User: Which surface of the target does this 92-residue minibinder cover? The target is a DUF5615 family PIN-like protein from Cyanophyceae.

Target: MVLLYADEGFPKVVTGLLRQFGHDVLTVQEAGQANQQIPDDQVLALGTIQGRAVLTVNRDDFIRLHCMSPDHAGIIVCTEDLDRQRLATRIHEAIAAEESLFGKLIRVNRPPAEKSR

Starting binder: QRLRSFRRVAGAFLDLLERLVRNPDEVLEREPAERRARALERLARKSSGRVADAYREMARSVRELAGSPEKKEEVLEESRRKVEEFEEALRQ

Predicted structure:
């Protein structure tokens, strides 16, 4: 079980599925912060203060923030996946593989069926 | 503005404290406490004046709870009062 902060735009169905795995997920809407255009670096700071890893489909900006400083409670960047159960399961498995999310950037990608280089 | 940004940060800080009070067996360990306090200090460095001082005070409270978890209800109540007073001051 881990504490997560779901960025605005993260699929609500997936947050529900993660709660079924036993994770404590706070969404931007539940925090009363929807539609405030909060800078990504402040989203990360807010998560860190609460000990919540940020959960987002906004990969590039959060990867950049991690490269600037890994001093945070964790970042999970996901590729969009219409198979919501698969996405939730892969997020859960990625979390379970870590002793701690602090300072870590975790990538959860849609599995490739066939991929050219 | 300054008030909205302060309320977001204070809200996250108070949410941490409320979670600790709500969960009697939960302990804020030293290393996680340091990471949270450093995040508040980074926000203080991006701020100025009394807002920066308020963020530093929040960081001190987080570190205090790691060393003295029995004080969590006291720290929460005092923090709520201080946040409310500071929000009122910013409104003026």
């Amino acid at each position: 079980m881990v504490l997560l902060y779901a960025d605005e735009g993260f699929p609500k169905v997936v947050t529900g599925l993660l709660r079924q795995f036993g994770h404590d997920v706070l969404t931007v809407q539940e925090a009363g912060q929807a539609n405030q255009q909060i800078p990504d670096d402040q989203v990360l700071a807010l998560g860190t203060i609460q000990g919540r890893a940020v959960l987002t489909v906004n990969r590039d900006d959060f990867i950049r923030l991690h490269c600037m400083s890994p001093d945070h409670a964790g970042i999970i960047v996901c590729t969009e996946d219409l198979d919501r159960q698969r996405l939730a399961t892969r997020i859960h498995e990625a979390i379970a593989a870590e002793e701690s999310l602090f300072g870590k950037l975790i990538r959860v990608n849609r599995p490739p069926a066939e991929k050219s280089r | 503005q300054r008030l909205r940004s302060f309320r977001r940060v204070a809200g996250a800080f108070l949410d941490l404290l409320e979670r600790l009070v709500r969960n009697p067996d939960e302990v804020l360990e030293r290393e996680p406490a340091e990471r949270r306090a450093r995040a508040l200090e980074r926000l203080a460095r991006k701020s100025s004046g009394r807002v920066a001082d308020a963020y530093r005070e929040m960081a001190r409270s987080v570190r205090e709870l790691a060393g003295s978890p029995e004080k969590k209800e006291e720290v929460l109540e005092e923090s709520r009062r201080k946040v409310e007073e500071f929000e009122e001051a910013l409104r003026q």

Reply: It covers a target helix bearing D41, Q42, A45, L46, T48, I49 and Q50, plus loops carrying Q33, Q36, I38, D71 and F102. Binder helices 1 and 2 make the contacts. Every structure and outcome here is computed, and none is measured.

User: Take binder substitutions L16Y and R36L. L16 in helix 1 grazes target I49, and R36 in helix 2 packs against it.

Reply: The mutant shows a large predicted loss, so the starting binder remains the parent sequence. Y16 meets target Q50 and L36 meets T48 and I49, but binder R19 and R42 lose hydrogen bonds to the target backbone. The new packing may not compensate.

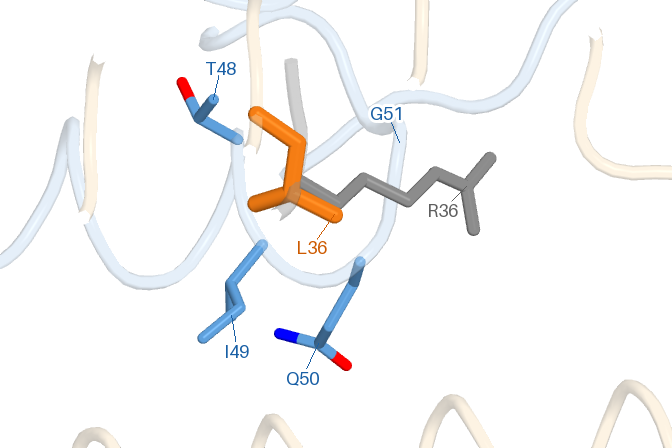
Binder R36L near target T48 and I49, with the old side chain gray, the new one orange and target residues blue. These views use one predicted model apiece and draw its polar contacts as dashes; the text follows the consensus of the predictions, so the two can differ.

User: What about F13Y with R36K? F13, in helix 1, only brushes target I49, where R36 packs.

Reply: Predicted binding is stronger, and this mutant becomes the parent sequence. Y13 still brushes target I49 and K36 packs on it, while binder E31 reaches F102. Lysine keeps the charge with a smaller tip, which may fit better, but neither substitution is isolated.

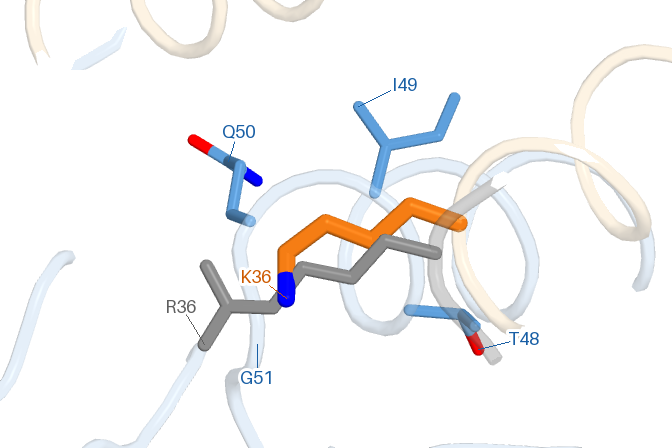
Binder R36K beside target I49 and Q50.

User: Next are R35F and R42N in helix 2. Both arginines form salt bridges with target D71, and R35 also packs on T48, H72 and F102.

Reply: The pair is predicted to be deleterious. F35 lies against target D71, H72 and F102, while N42 just grazes S69. Neither can pair with the aspartate's charge, a likely cost.

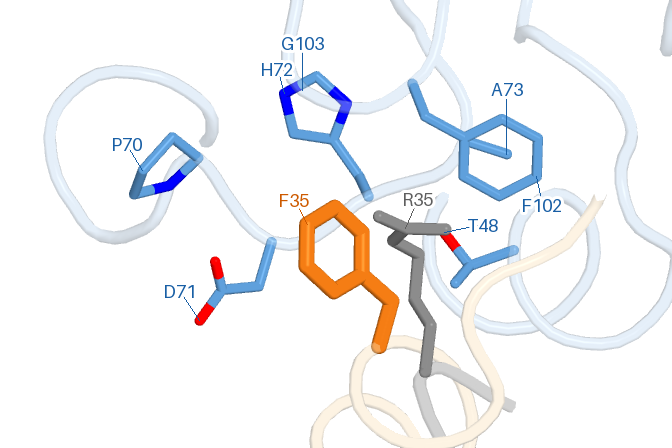
Binder R35F among target D71, H72 and F102.

User: And R38T with L43R, also in helix 2? R38 pairs with target D71, and L43 rests on A45.

Reply: This is computed to be highly unfavorable. No reliable bound arrangement emerges, so new contacts are unknown. Removing a salt bridge and putting a charge against a nonpolar alanine could both hurt.

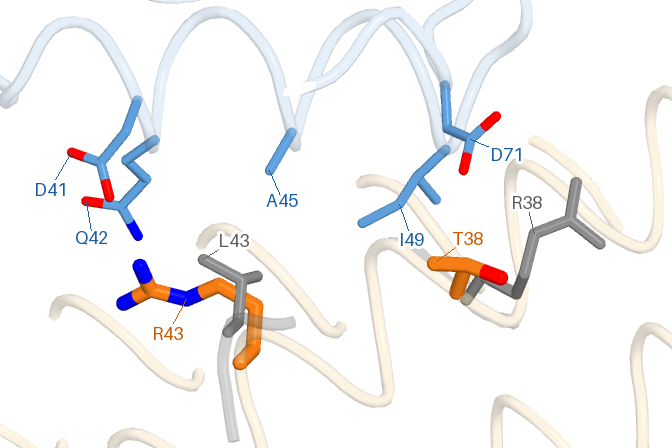
Binder L43R and R38T with target A45 and D71.

User: How do R8G and E31M fare? R8 in helix 1 packs on target Q33 and I38 and hydrogen-bonds to Q36 and Q42. E31 in helix 2 touches F102.

Reply: Predicted binding is far weaker, and the binder's placement is too uncertain to read contacts. Glycine removes a well-connected side chain and tends to loosen helices, though E31M may share the blame.

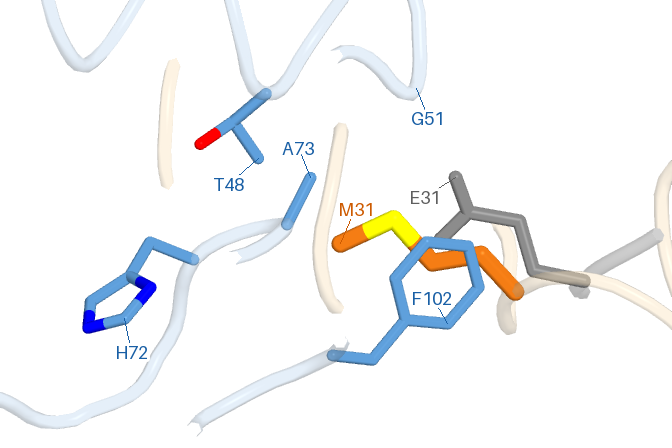
Binder E31M near target F102.

User: Consider A12Y with R35H. A12 in helix 1 touches target Q50, and R35 contacts T48, D71, H72 and F102.

Reply: The mutant is expected to be a weaker binder. Y12 hydrogen-bonds to target Y5 and packs on A31, L46 and Q50, but H35 hardly reaches its neighbors. Lost contact at binder position 35 may outweigh the additions.

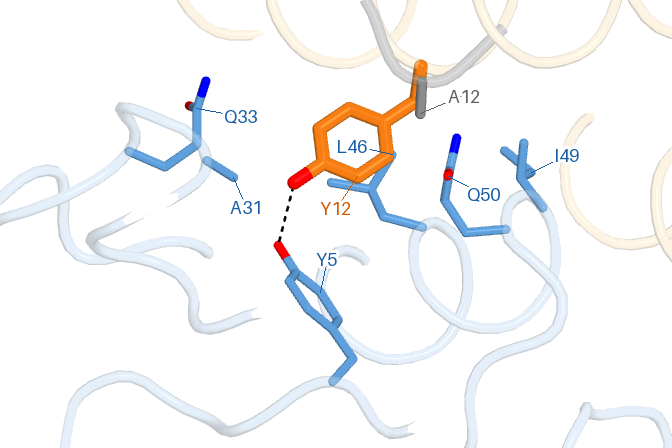
Binder A12Y among target Y5, A31, L46 and Q50.

User: What of S5A and Y13H in helix 1? S5 hydrogen-bonds to target Q42, and Y13 skims I49.

Reply: They bring a predicted loss. A5 lacks the hydroxyl that bonds to target Q42, a plausible cause, while H13 still only skims I49.

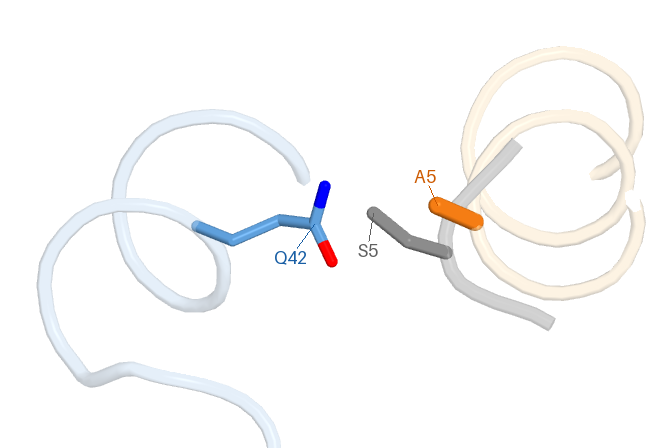
Binder S5A beside target Q42.

User: Now R8F and R38Y. R8 hydrogen-bonds to target Q36 and Q42, and R38 pairs with D71.

Reply: The predicted loss is large. F8 packs on target Q33, I38, Q42 and L46 without hydrogen bonding, and Y38 scarcely meets D71. Aromatic bulk seems a poor replacement for these polar links.

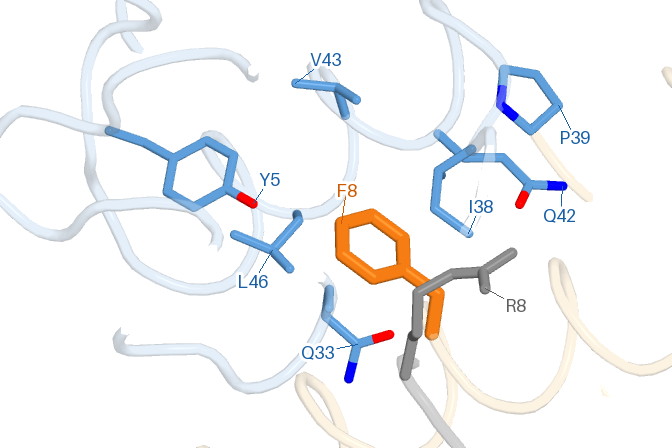
Binder R8F among target Q33, I38, Q42 and L46.

User: How about R19N with R35H? R19 in helix 1 lightly touches target I49 and Q50, while R35 pairs with D71 and packs around F102.

Reply: Predicted binding is weaker. N19 has no lasting target contact, and H35 packs on target D71 and F102 without the salt bridge. Both replacements are shorter, so reach may matter.

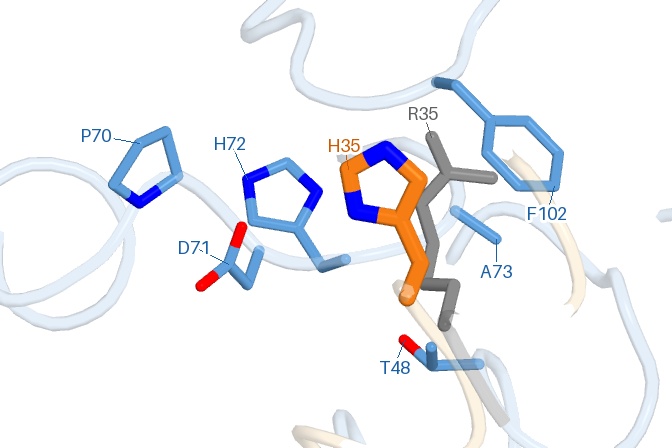
Binder R35H near target D71 and F102.

User: And A12I with R19A? A12 sits on target Q50, and R19 brushes I49 and Q50.

Reply: Together they are computed to be unfavorable. I12 extends its packing to target L46 and I49, while A19 loses touch. These contacts do not readily explain the result.

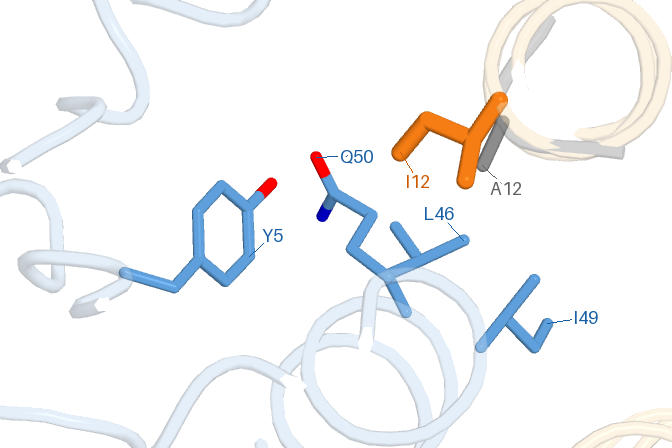
Binder A12I against target L46, I49 and Q50.

User: What happens with R8M and R35I? R8 bonds to target Q36 and Q42, and R35 to D71.

Reply: The mutant is expected to be a much weaker binder. M8 packs on target I38 and L46, and I35 on D71, H72 and F102. The arginines' polar bonds vanish, as does binder R42's salt bridge, suggesting that nonpolar contact alone is insufficient here.

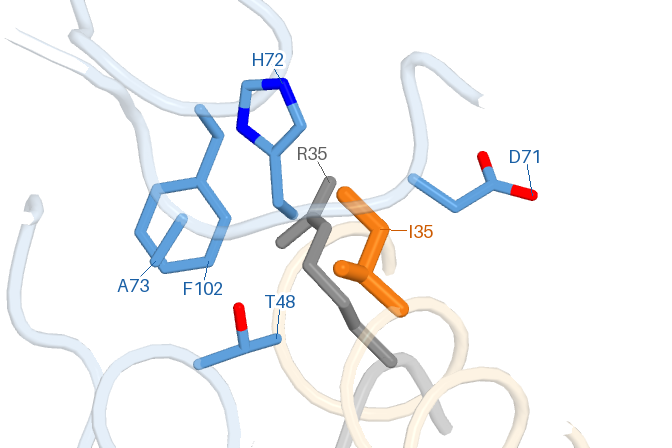
Binder R35I near target D71, H72 and F102.

User: Take A39P and K46R in helix 2. A39 rests on target T48, and K46 packs and pairs with D41.

Reply: These are predicted to be strongly deleterious. R46 keeps the salt bridge and P39 touches target A45, T48 and I49, but binder R35 loses its hold on T48, D71 and H72. Proline lacks a backbone amide hydrogen and may distort the helix.

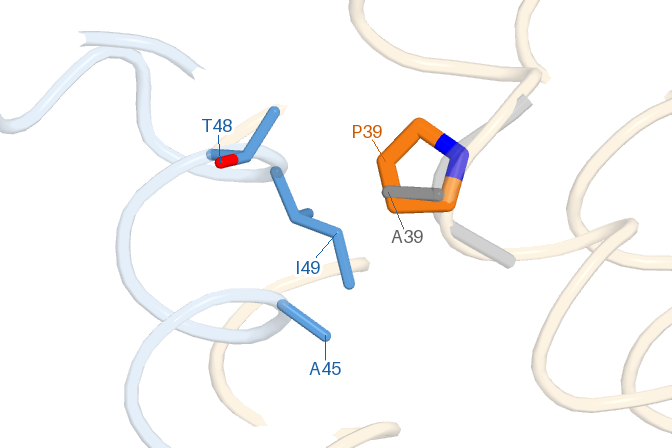
Binder A39P against target A45, T48 and I49.

User: What about R35Y with K36R? R35 contacts target T48, D71, H72 and F102, and K36 lies on I49.

Reply: The result is a predicted loss. Y35 packs on target D71, H72, F102 and G103, and R36 hydrogen-bonds to the I49 backbone. Binder positions 35 and 42 both lose their salt bridges to D71, which may outweigh that bond.

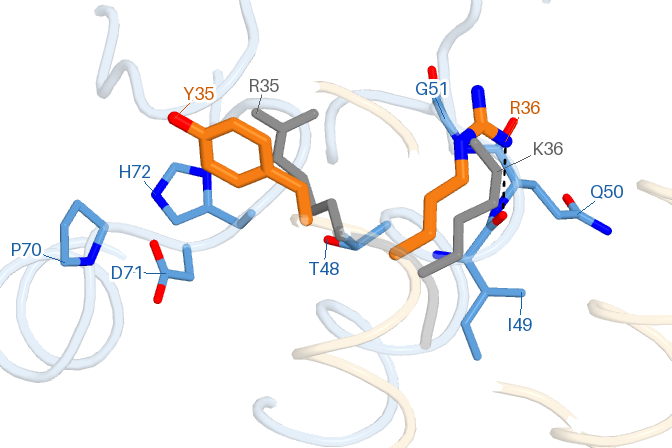
Binder R35Y and K36R near target I49, D71 and H72.

User: And R30Q with R38V, in helix 2? R30 touches target L3, and R38 pairs with D71.

Reply: Predicted binding is much weaker. Q30 makes no steady contact, V38 just grazes target D71, and binder R42 loses its salt bridge too. R38 may help hold this stretch of helix in place.

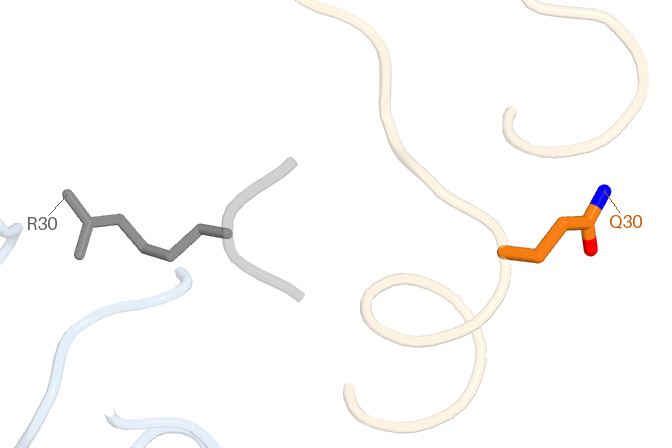
Binder R30Q, with the old binder laid onto the new pose and no target residue close enough to draw.

User: Next are D15A and L16M in helix 1. D15 has no stable target contact, and L16 skims target I49.

Reply: This gives a predicted gain, and the mutant becomes the parent sequence. A15 grazes target Q50, and M16 grazes I49 and Q50. Binder A12 gains I49, and R19 packs on L3 and pairs with D24, although R35 loses its salt bridge. Helix-friendly alanine and flexible methionine may let helix 1 settle better, but their effects cannot be separated.

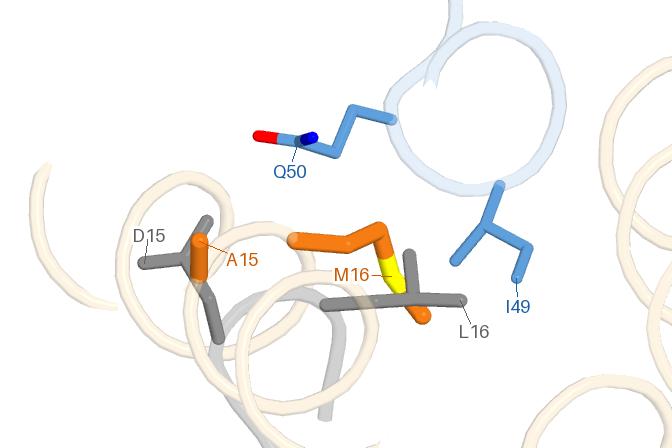
Binder L16M and D15A beside target I49 and Q50.

User: How do R19F and K36M do? R19 touches target L3 and pairs with D24, near the like-charged R52. K36 packs on I49 and hydrogen-bonds to its backbone.

Reply: They are computed to be very unfavorable. F19 keeps target L3 but loses D24, and M36 only brushes I49 and its surroundings. As with leucine earlier, binder position 36 may miss a charged, hydrogen-bonding tip.

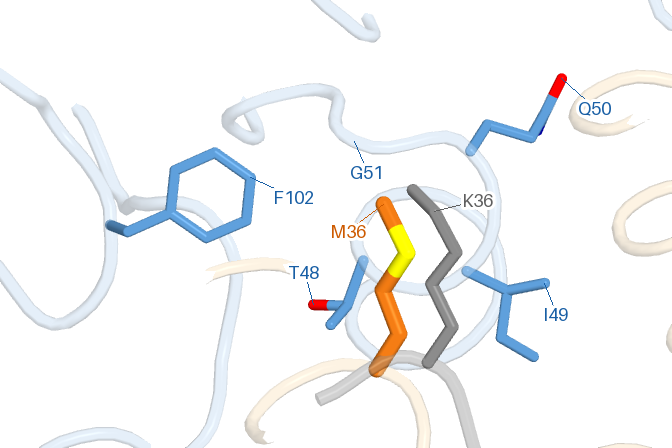
Binder K36M near target T48, I49 and Q50.

User: Consider R8I with A39G. R8 packs on target Q33, I38 and L46 and bonds to Q36 and Q42, while A39 sits on T48.

Reply: A large predicted loss follows. I8 retains only target Q33 and L46, and G39 loses contact. Missing hydrogen bonds and a more flexible helix could both contribute.

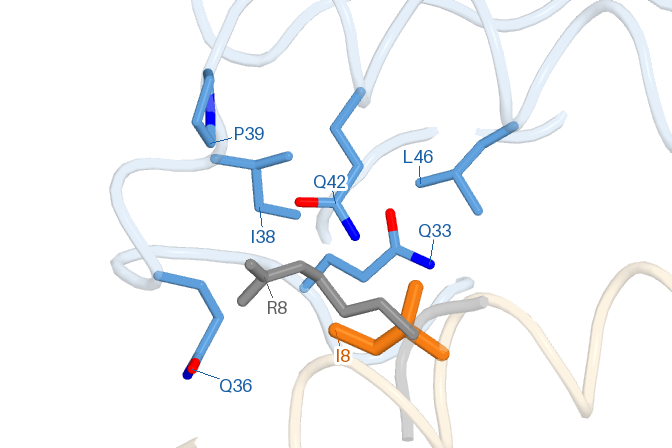
Binder R8I near target Q33 and L46.

User: And R8H with A12G? R8 bonds to target Q36 and Q42, and A12 packs on L46, I49 and Q50.

Reply: The mutant is expected to be a far weaker binder. H8 packs on target Q33, I38 and L46 and hydrogen-bonds to Y5 in place of the glutamines. G12 bonds to Q50 through its backbone but gives up the packing. The new bonds apparently fail to replace what is lost.

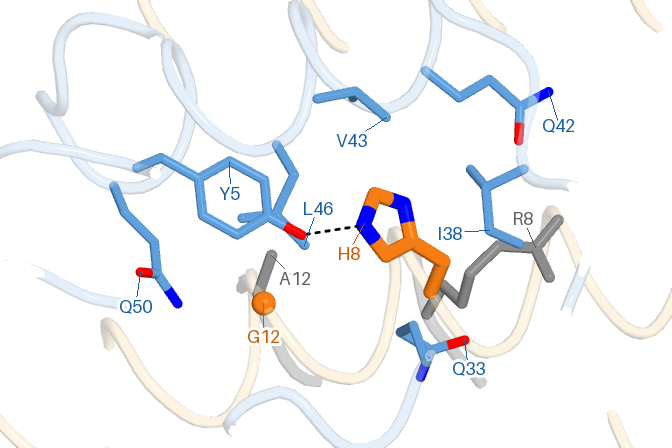
Binder R8H and A12G near target Y5, L46 and Q50.

User: Which design is best overall, and what does this target want?

Reply: The best carries F13Y, D15A, L16M and R36K. Its modelled interface is confident, and predicted binding is far stronger than at the start.

Final binder: QRLRSFRRVAGAYLAMLERLVRNPDEVLEREPAERKARALERLARKSSGRVADAYREMARSVRELAGSPEKKEEVLEESRRKVEEFEEALRQ

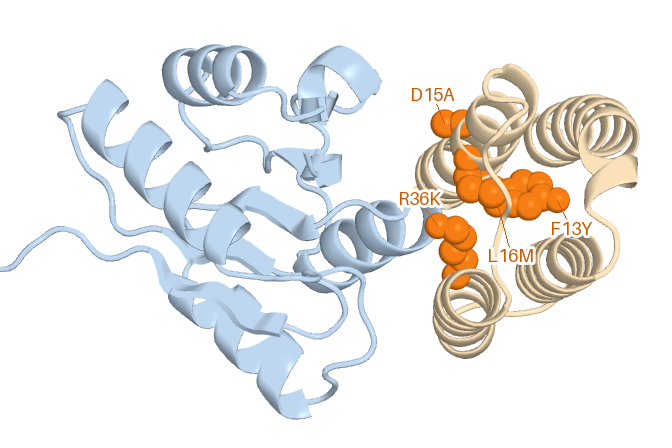
The whole final complex, with the target pale blue, the binder pale orange and side chains that differ from the start as orange spheres.

Substitutions always come in pairs, so preferences at single positions are inferences. In binder helix 1, the predictions favor R8, whose long stem packs while its tip bonds to target Q36 and Q42. They also favor the S5 hydroxyl at Q42 and R19 reaching D24.

Against the target helix, they favor small binder alanines at 12 and 39, nonpolar L40 and L43 on target I49 and A45, and lysine at binder position 36. Positive charges suit the target's acids, with binder R38 and R42 at D71 and K46 at D41, while R35 lies across target T48, H72 and F102.

The predictions disfavor glycine or proline in the contact helices, and trading binder R8, R35 or R38 for uncharged side chains, even ones that pack well.